The binder covers a surface of NapD, a chaperone from Helicobacter, that runs from a set of β-strands across neighbouring helices to a loop near the end of the chain. Hydrophobic side chains are interspersed there with charged ones. The binder is an 86-residue, three-helix miniprotein that initially meets this surface mostly through its first and third helices.

Target sequence: MNISSIIIKADSSAWESLLQEIPQIPHVEIALHQKDRGIMIATIEAENTQQELEALKKIQVLKGVFSAEMHLTYSEGDLKNCKLDMQKIAKLIDTTPAELMKYGGDIKNFIK

Starting binder: SRRLMKVFVALQALLSYFMPYIKKILEKRGRMSEEELIRMLEELREEMKFKISQFADPNDPDINELVELTKEVADKLIDKAIERLN

Modelled complex:
């Protein structure tokens, strides 16, 4: 069992239809959406990579979706200490010199 | 719980979504005043924290603690960006 996050960029003119269509895709939930930025964040809960990719492809082909990109995939074991993991991210930022901060990648890899 | 894990995964995606916006503000260094760049970063901080707060659940203290930790991460990201301007 894996849990993945998807960053969806979408046309604001299709917003209401996408809010109805995306949750109908098996294993997909909308976690947050912001129309004025044209972004939705969804989660996919899948048994395997094949289910995960099938759900992603169904999002990608919907009218009004400009892009849908998988951010990260976590196995259930990887997520057993979510609060501790967020604390570790906070500490990593504190210990990184400001000039070495990289803001163009995912939150766990900002120092690369 | 599975709900806590889903919130965690979504919050990480939300933080990562905002990272390029911080980068673009910092790239304007030398073309805009430091005061204006700091103002833009403070506005972005408020937006990030507002969006993070939407995950709060008055009936789930574990989710609420995660939300507060995530707001702390957002503050640190912005604080480091402001430090870089100085």
């Amino acid at each position: 069992m894996n849990i993945s996050s998807i960053i969806i960029k979408a046309d604001s003119s299709a917003w209401e239809s996408l809010l109805q269509e995306i949750p109908q895709i098996p294993h997909v939930e909308i976690a947050l959406h912001q129309k004025d930025r044209g972004i939705m964040i969804a989660t996919i809960e899948a048994e395997n990579t094949q289910q995960e990719l099938e759900a992603l492809k169904k999002i990608q082909v919907l009218k009004g979706v400009f892009s849908a990109e998988m951010h990260l995939t976590y196995s259930e074991g990887d997520l057993k200490n979510c609060k501790l993991d967020m604390q570790k991210i906070a500490k990593l930022i504190d210990t990184t010199p400001a000039e070495l901060m990289k803001y163009g990648g995912d939150i766990k890899n900002f120092i690369k | 719980s599975r709900r806590l894990m889903k919130v965690f995964v979504a919050l990480q995606a939300l933080l990562s979504y905002f990272m390029p916006y911080i980068k673009k503000i910092l790239e304007k260094r030398g073309r805009m005043s430091e005061e204006e760049l700091i103002r833009m970063l403070e506005e972005l901080r408020e937006e990030m924290k507002f969006k993070i707060s939407q995950f709060a659940d008055p009936n789930d203290p574990d989710i609420n603690e995660l939300v507060e930790l995530t707001k702390e991460v957002a503050d640190k990201l912005i604080d480091k960006a402001i430090e870089r301007l100085n």

All structures and outcomes here are computed predictions, and none comes from an assay. Each trial makes substitutions in the reference, the best binder so far, and is compared with it. Substituted residues always belong to the binder, and the partners they touch belong to the target.

## Trial 1

Phe8 to Ile, Ala13 to Val, Leu14 to Gln and Lys80 to Leu come together. Phe8 lies against target Leu79, Cys82 and Met86, positions 13 and 14 meet Ile41, and Lys80 hydrogen-bonds to the backbone of Asp94 and Thr96. The predicted effect is strongly negative, and the starting binder remains the reference. No reliable complex emerges, so the cause cannot be localized, although leucine cannot make the lysine's side-chain hydrogen bonds.

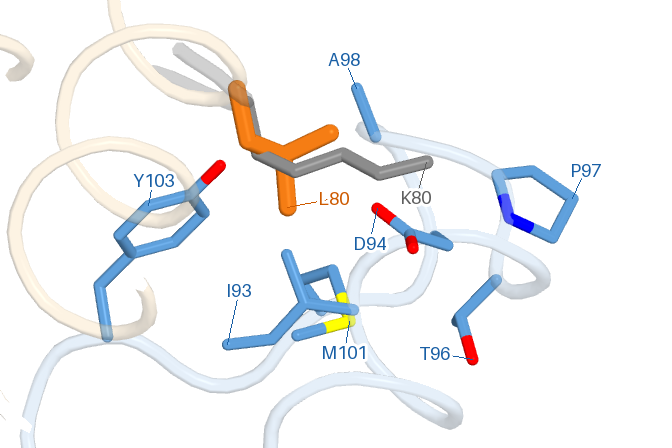
Binder Lys80 to Leu near target Ile93, Asp94 and Thr96, with the old side chain gray, the new one orange and target residues blue. In every panel, a dashed line is a polar contact in that particular model; a bond that most other predictions lack is treated as absent in the text.

## Trial 2

The substitutions are Gln12 to Leu and Lys23 to Glu, in helix 1. Gln12 hydrogen-bonds to target Tyr74, and Lys23 rests on Tyr103. This variant outperforms in silico and becomes the reference. Leu12 reaches Leu72, Met86 and Ile107, while Glu23 stays on Tyr103. Placing a nonpolar side chain among hydrophobic partners probably helps, though neither substitution is tested alone.

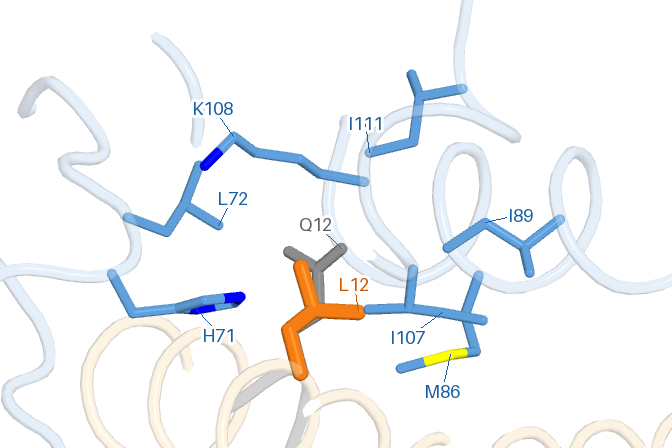
Binder Gln12 to Leu among target Leu72, Met86 and Ile107.

## Trial 3

Phe8 to His and Val9 to Asn alter neighbours that both touch target Tyr74, with Phe8 also covering Cys82, Asp85 and Met86. The pair underperforms badly in silico and is dropped. His8 retains only Cys82. Asn9 hydrogen-bonds to the Ile3 backbone, but binder Ser16 loses His71. The new polar bond apparently cannot repay the lost packing.

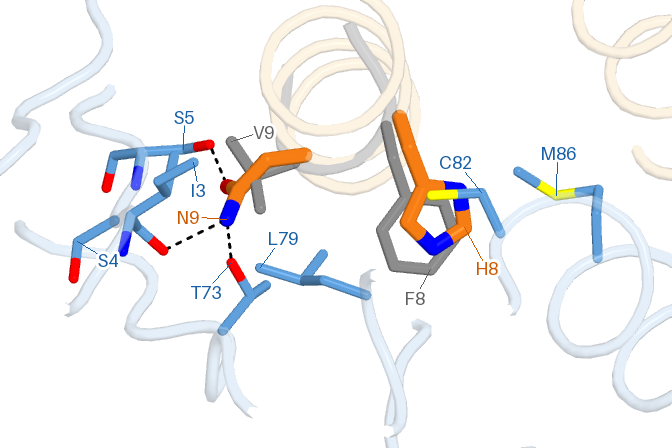
Binder Val9 to Asn and Phe8 to His beside target Ile3, Ser5, Cys82 and Met86.

## Trial 4

Met5 to Gln is paired with Arg84 to Ile. Met5 contacts target Ile3, Glu76 and Leu79, and Arg84 hydrogen-bonds to the backbone of Ala98 and Met101. The predicted effect is neutral, so the reference stands. Gln5 bonds to the Leu79 backbone, and Ile84 keeps only a contact with Ala98. Either both positions are tolerant or their effects cancel.

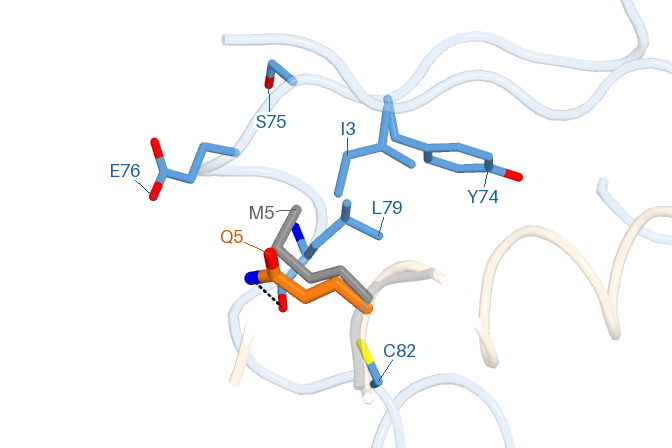
Binder Met5 to Gln near target Ile3, Glu76 and Leu79.

## Trial 5

This trial combines Phe8 to Tyr, Ala10 to Glu, Ile22 to Leu and Ala81 to Leu. Phe8 covers target Cys82 and Met86, Ala10 grazes the strands, and Ile22 and Ala81 meet Tyr103. The predicted effect is negative, and nothing is kept. Tyr8 adds Leu79, and both leucines preserve the Tyr103 contact. Glu10 presses against Ala31, Ile41 and Thr43, where partly burying a charge may be costly.

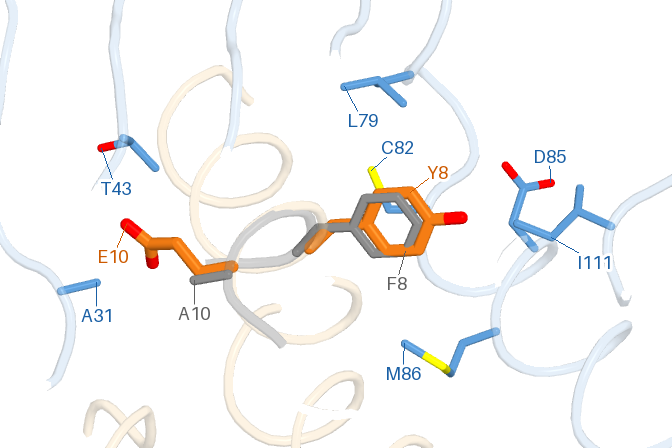
Binder Phe8 to Tyr and Ala10 to Glu with target Ala31, Thr43, Cys82 and Met86.

## Trial 6

In helix 3, Asp62 to Thr accompanies Leu69 to Val. Asp62 forms a salt bridge with target Lys83, and Leu69 touches Lys83, Met86 and Gln87. The variant performs like the reference in silico and is not adopted. Val69 holds the same partners, while Thr62 has no lasting contact. The salt bridge seems dispensable, perhaps because binder Glu65 still pairs with Lys83.

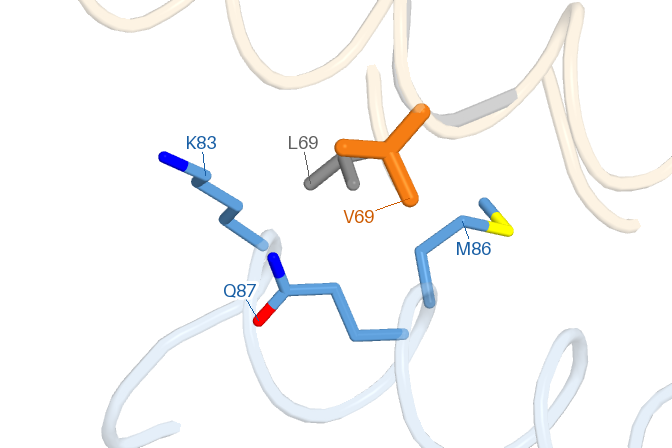
Binder Leu69 to Val facing target Lys83, Met86 and Gln87.

## Trial 7

Next come Leu14 to Ile and Leu77 to Gln. Leu14 touches target Ile41, and Leu77 sits among Ile93, Tyr103 and Ile107. A large negative effect is predicted, leaving the reference unchanged. Ile14 keeps its partner, but Gln77 holds only Ile93 and loses the backbone hydrogen bond to Tyr103. A polar amide in this hydrophobic cluster is the likelier cause.

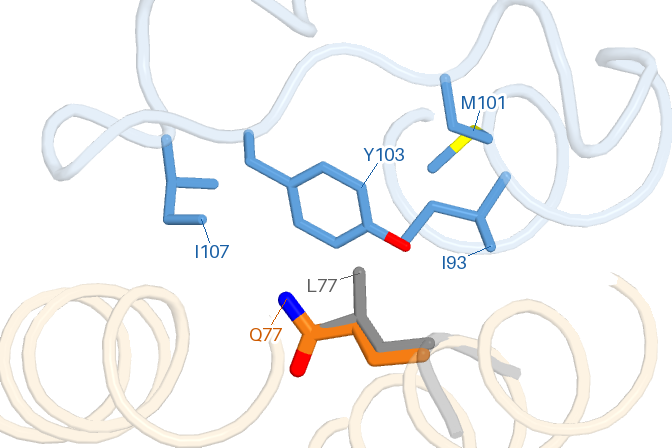
Binder Leu77 to Gln among target Ile93, Tyr103 and Ile107.

## Trial 8

Ala13 to Asp and Glu65 to Arg each introduce a different charge. Ala13 fits against target Ile7, Ile41 and His71, while Glu65 pairs with Lys83. The variant underperforms in silico and is set aside. Asp13 hydrogen-bonds to Ser5 and His71, but binder Ser16 loses its own bond to His71, and Arg65 cannot form the salt bridge. Desolvating a carboxylate beside isoleucines may cost more than the new bonds return.

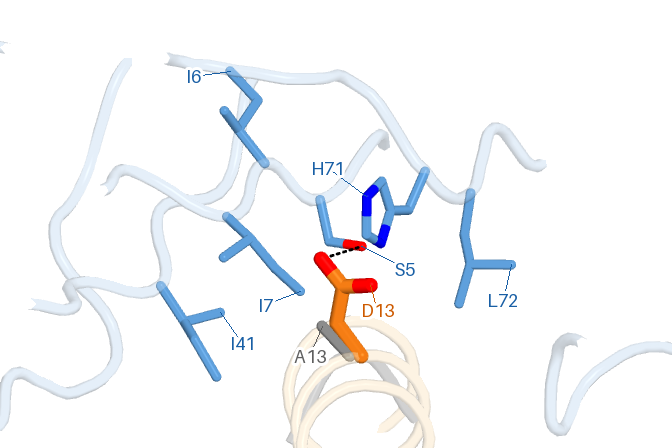
Binder Ala13 to Asp near target Ser5, Ile7, Ile41 and His71.

## Trial 9

Val9 to Trp and Leu15 to Phe enlarge side chains in helix 1. Val9 contacts target Ser5 and Tyr74, and Leu15 contacts Ile107. Here the predicted effect is strongly negative, and the reference stays. Trp9 spreads over Ile3, Thr73, Tyr74 and Leu79, and Phe15 keeps Ile107. However, binder Leu12 loses Met86 and Ala13 loses His71, suggesting that the extra bulk unseats the helix.

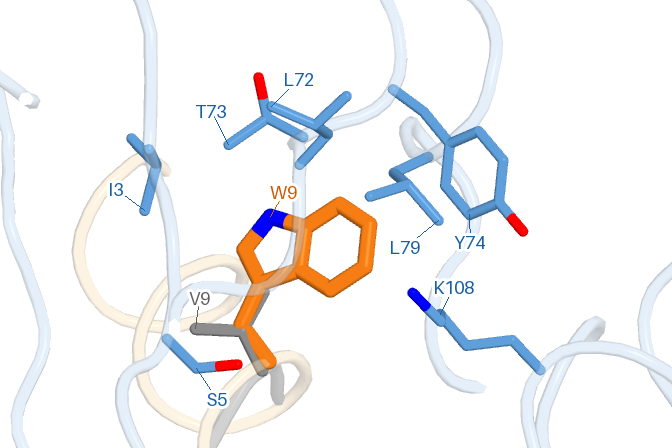
Binder Val9 to Trp beside target Ile3, Thr73, Tyr74 and Leu79.

## Trial 10

The substitutions are Ser1 to Asp, Arg2 to Glu, Leu4 to Lys and Glu65 to Ala. Arg2 and Glu65 form salt bridges with target Glu45 and Lys83 respectively, and the other two have no regular partner. In silico the variant underperforms, so it is discarded. Both bridges vanish, and Glu2 now sits close to Glu45. Repulsion between these carboxylates plausibly contributes.

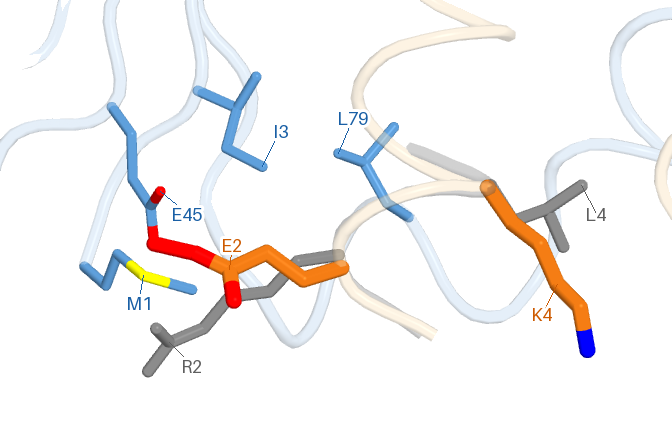
Binder Arg2 to Glu and Leu4 to Lys near target Ile3, Glu45 and Leu79.

## Trial 11

Leu26 to Lys is combined with Glu65 to Val. Leu26 lies on target Tyr103, and Glu65 pairs with Lys83. Essentially no effect is predicted, and the reference is retained. Both new side chains still touch the same partners, although the salt bridge is gone. Its loss alone therefore seems unlikely to explain trials 8 and 10.

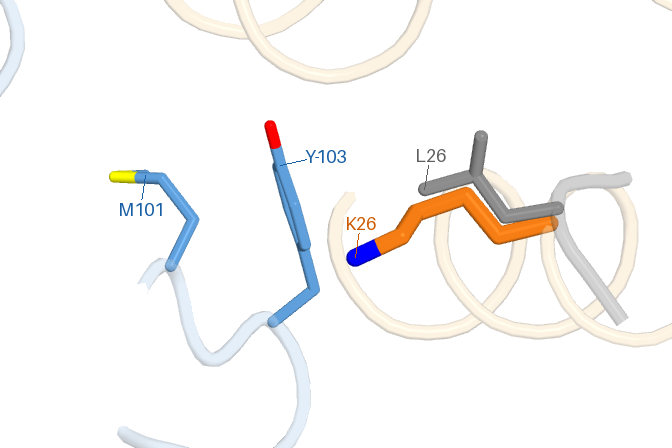
Binder Leu26 to Lys beside target Met101 and Tyr103.

## Trial 12

Leu44 to Tyr and Thr70 to Tyr add rings to helices 2 and 3. Leu44 only brushes target Arg37, and Thr70 touches Met86. The predicted effect is negative, and neither is carried forward. The tyrosines find no new partners, while binder Leu12 loses Leu72 and Met86. Tyr70 may crowd the space around Met86.

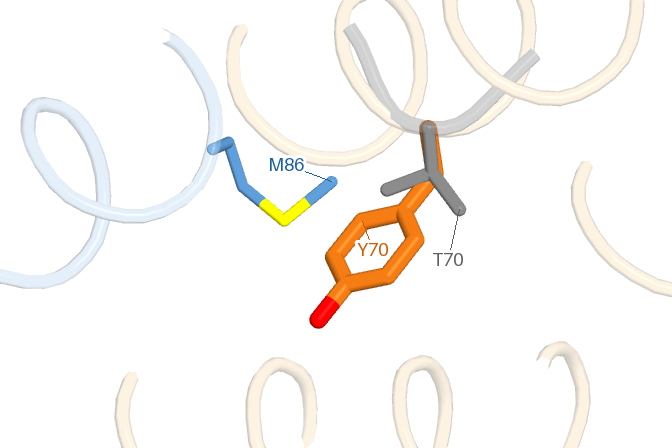
Binder Thr70 to Tyr next to target Met86.

## Trial 13

Phe8 to Tyr returns with Ala13 to Tyr, Lys76 to Trp and Lys80 to Asn. Phe8 covers target Cys82 and Met86, Ala13 meets Ile7, Ile41 and His71, and both lysines engage Ile93 and Asp94. The set underperforms by a wide margin in silico and is rejected. The binder has no dependable placement on the target. Crowding at position 13 and loss of the lysines are both plausible causes.

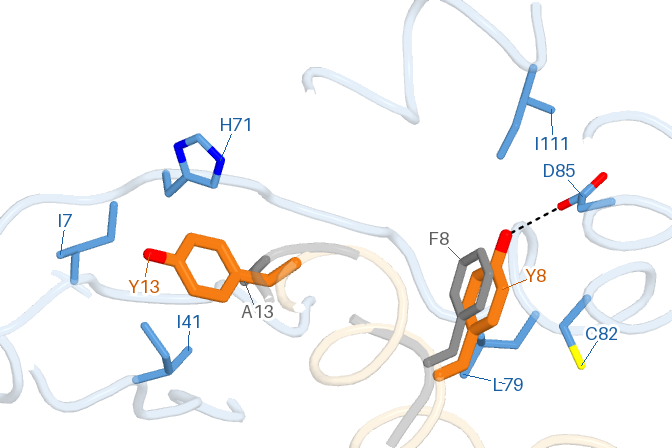
Binder Phe8 to Tyr and Ala13 to Tyr with target Ile7, Ile41, His71 and Cys82.

## Trial 14

Met5 to Gln is now paired with Leu11 to Met. Met5 contacts target Ile3, Glu76 and Leu79, whereas Leu11 only skims Met86. The predicted effect is positive, making this the new reference. Gln5 again bonds to the Leu79 backbone, binder Val9 gains Ile3 and Leu79, and Met11 remains peripheral. Trial 4 shows similar contacts without a gain, so they do not explain the difference.

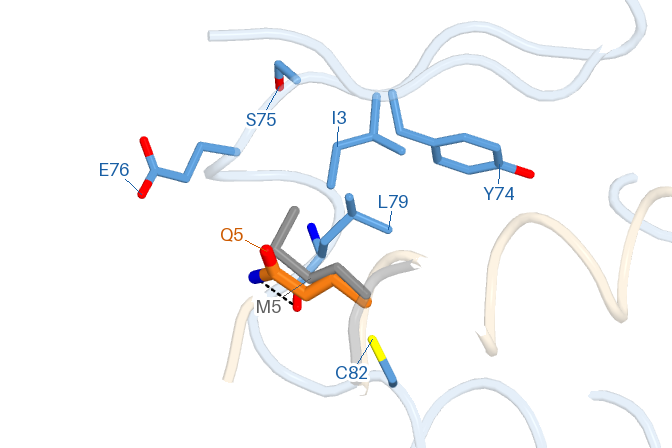
Binder Met5 to Gln with target Ile3, Tyr74, Glu76 and Leu79.

## Trial 15

Gln5 to Tyr, Phe8 to Tyr, Tyr21 to Ile and Phe55 to Met are made together. Gln5 and Phe8 share target Leu79, Tyr21 grazes Arg37, and Phe55 covers Ala31 and Leu32. The combination outperforms in silico and takes over as the reference. Tyr5 spans Ile3, Leu79, Lys80 and Cys82, and Tyr8 touches Leu79, Cys82 and Met86. Positions 21 and 55 keep their partners. Broader packing around Leu79 and Cys82 may help, but no substitution is isolated.

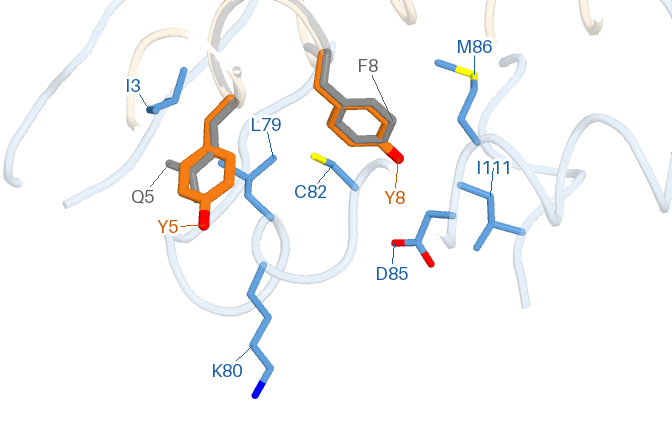
Binder Phe8 to Tyr and Gln5 to Tyr around target Leu79, Lys80, Cys82 and Met86.

## Trial 16

Tyr5 to Gln is tried with Pro20 to Glu. Tyr5 stretches from target Ile3 to Cys82, and Pro20 hardly reaches Tyr103. The predicted effect is negligible, so Tyr5 and Pro20 stay. Gln5 recovers its bond to the Leu79 backbone, and Glu20 remains marginal. This weakens the case that Tyr5 alone accounts for the previous gain.

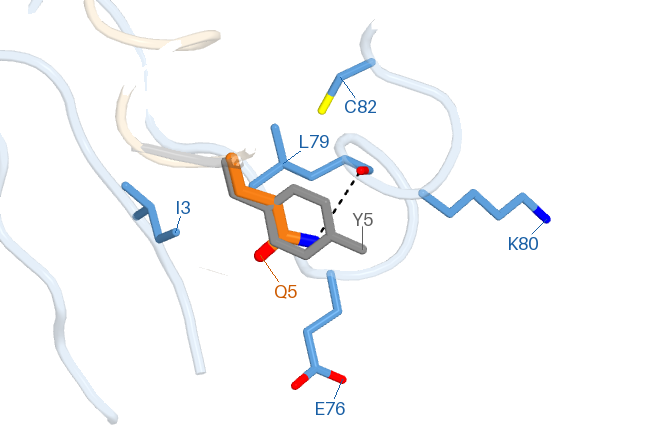
Binder Tyr5 to Gln near target Ile3, Leu79, Lys80 and Cys82.

## Trial 17

The pair is Arg2 to Lys and Leu77 to Glu. Arg2 bridges to target Glu45, and Leu77 contacts Ile93, Tyr103 and Ile107. The variant severely underperforms in silico and is dropped. Lys2 preserves the salt bridge, but Glu77 loses those partners and merely brushes Pro97. As in trial 7, the cluster appears to need a nonpolar side chain.

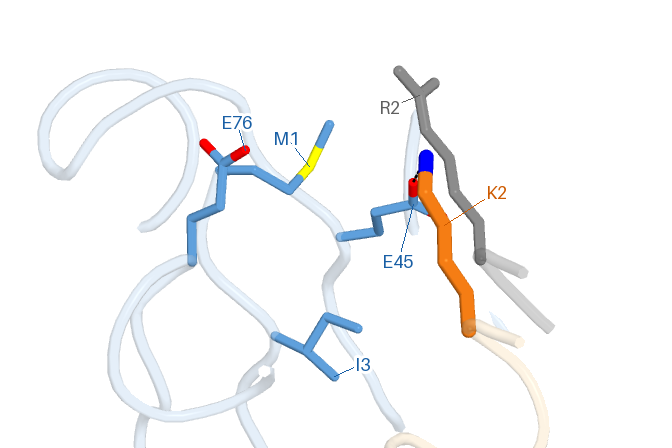
Binder Arg2 to Lys near target Ile3 and Glu45.

## Trial 18

Met55 to Trp comes with Lys76 to Tyr. Met55 touches target Ala31 and Leu32, while Lys76 lies along Ala90 and Ile93 and pairs with Asp94. The predicted effect is strongly negative, and the reference holds. No trustworthy binding geometry is found. An aromatic at position 76 also features in trial 13, which casts suspicion on it without clearing Trp55.

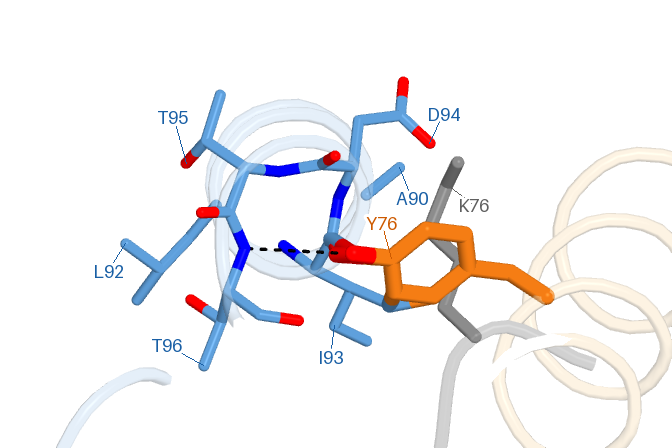
Binder Lys76 to Tyr beside target Ala90, Ile93 and Asp94.

## Trial 19

This trial makes Lys6 to Tyr, Leu12 to Ala, Glu65 to Ile and Leu66 to Thr. Lys6 bridges to target Glu29 and Glu45, Leu12 touches Tyr74 and Ile107, Glu65 pairs with Lys83, and Leu66 meets Met86. The variant falls far short of the reference in silico and is not kept. Tyr6 offers a hydrogen bond to Glu45 in place of the salt bridges, Ala12 scarcely reaches its neighbours, and Ile65 and Thr66 disengage. Lost charge pairing and lost packing probably add up.

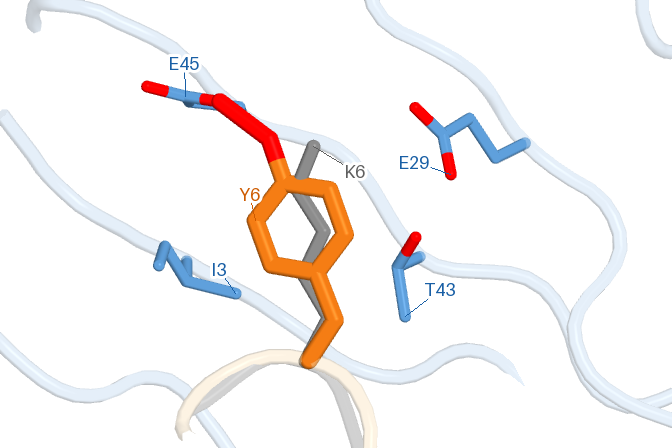
Binder Lys6 to Tyr facing target Ile3, Glu29, Thr43 and Glu45.

## The final design

The best design comes from trial 15. It far outperforms the starting binder in silico, and its interface is predicted with confidence. Relative to the start, it carries Met5 to Tyr, Phe8 to Tyr, Leu11 to Met, Gln12 to Leu, Tyr21 to Ile, Lys23 to Glu and Phe55 to Met.

Final binder: SRRLYKVYVAMLALLSYFMPIIEKILEKRGRMSEEELIRMLEELREEMKFKISQMADPNDPDINELVELTKEVADKLIDKAIERLN

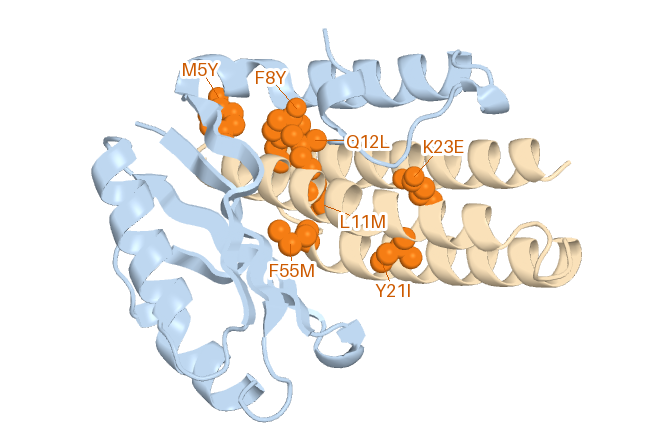
The whole final complex, with the target pale blue, the binder pale orange and side chains that differ from the start as orange spheres.

## What this target wants

Because substitutions always come in groups, preferences at single positions are inferences. The predictions favor a closely fitted, largely hydrophobic face on binder helix 1. That means Phe or Tyr at position 8 over target Cys82 and Met86, Leu12 near Ile107, and compact Val9 and Ala13 against the strands. In helix 3 they favor Leu77 among target Ile93, Tyr103 and Ile107.

Around this core, the predictions favor positive charges at binder positions 2 and 6, facing the acidic patch of target Glu29 and Glu45, and lysines at 76 and 80 near target Asp94. Binder positions 5, 26, 62, 65, 69 and 84 appear more forgiving.

They disfavor polar side chains at binder position 77, added bulk or polarity at 9 and 13, rings at 70 and 76, and an acid facing target Glu45. New hydrogen bonds or extra contacts are not predicted to help when they disturb the packing already in place.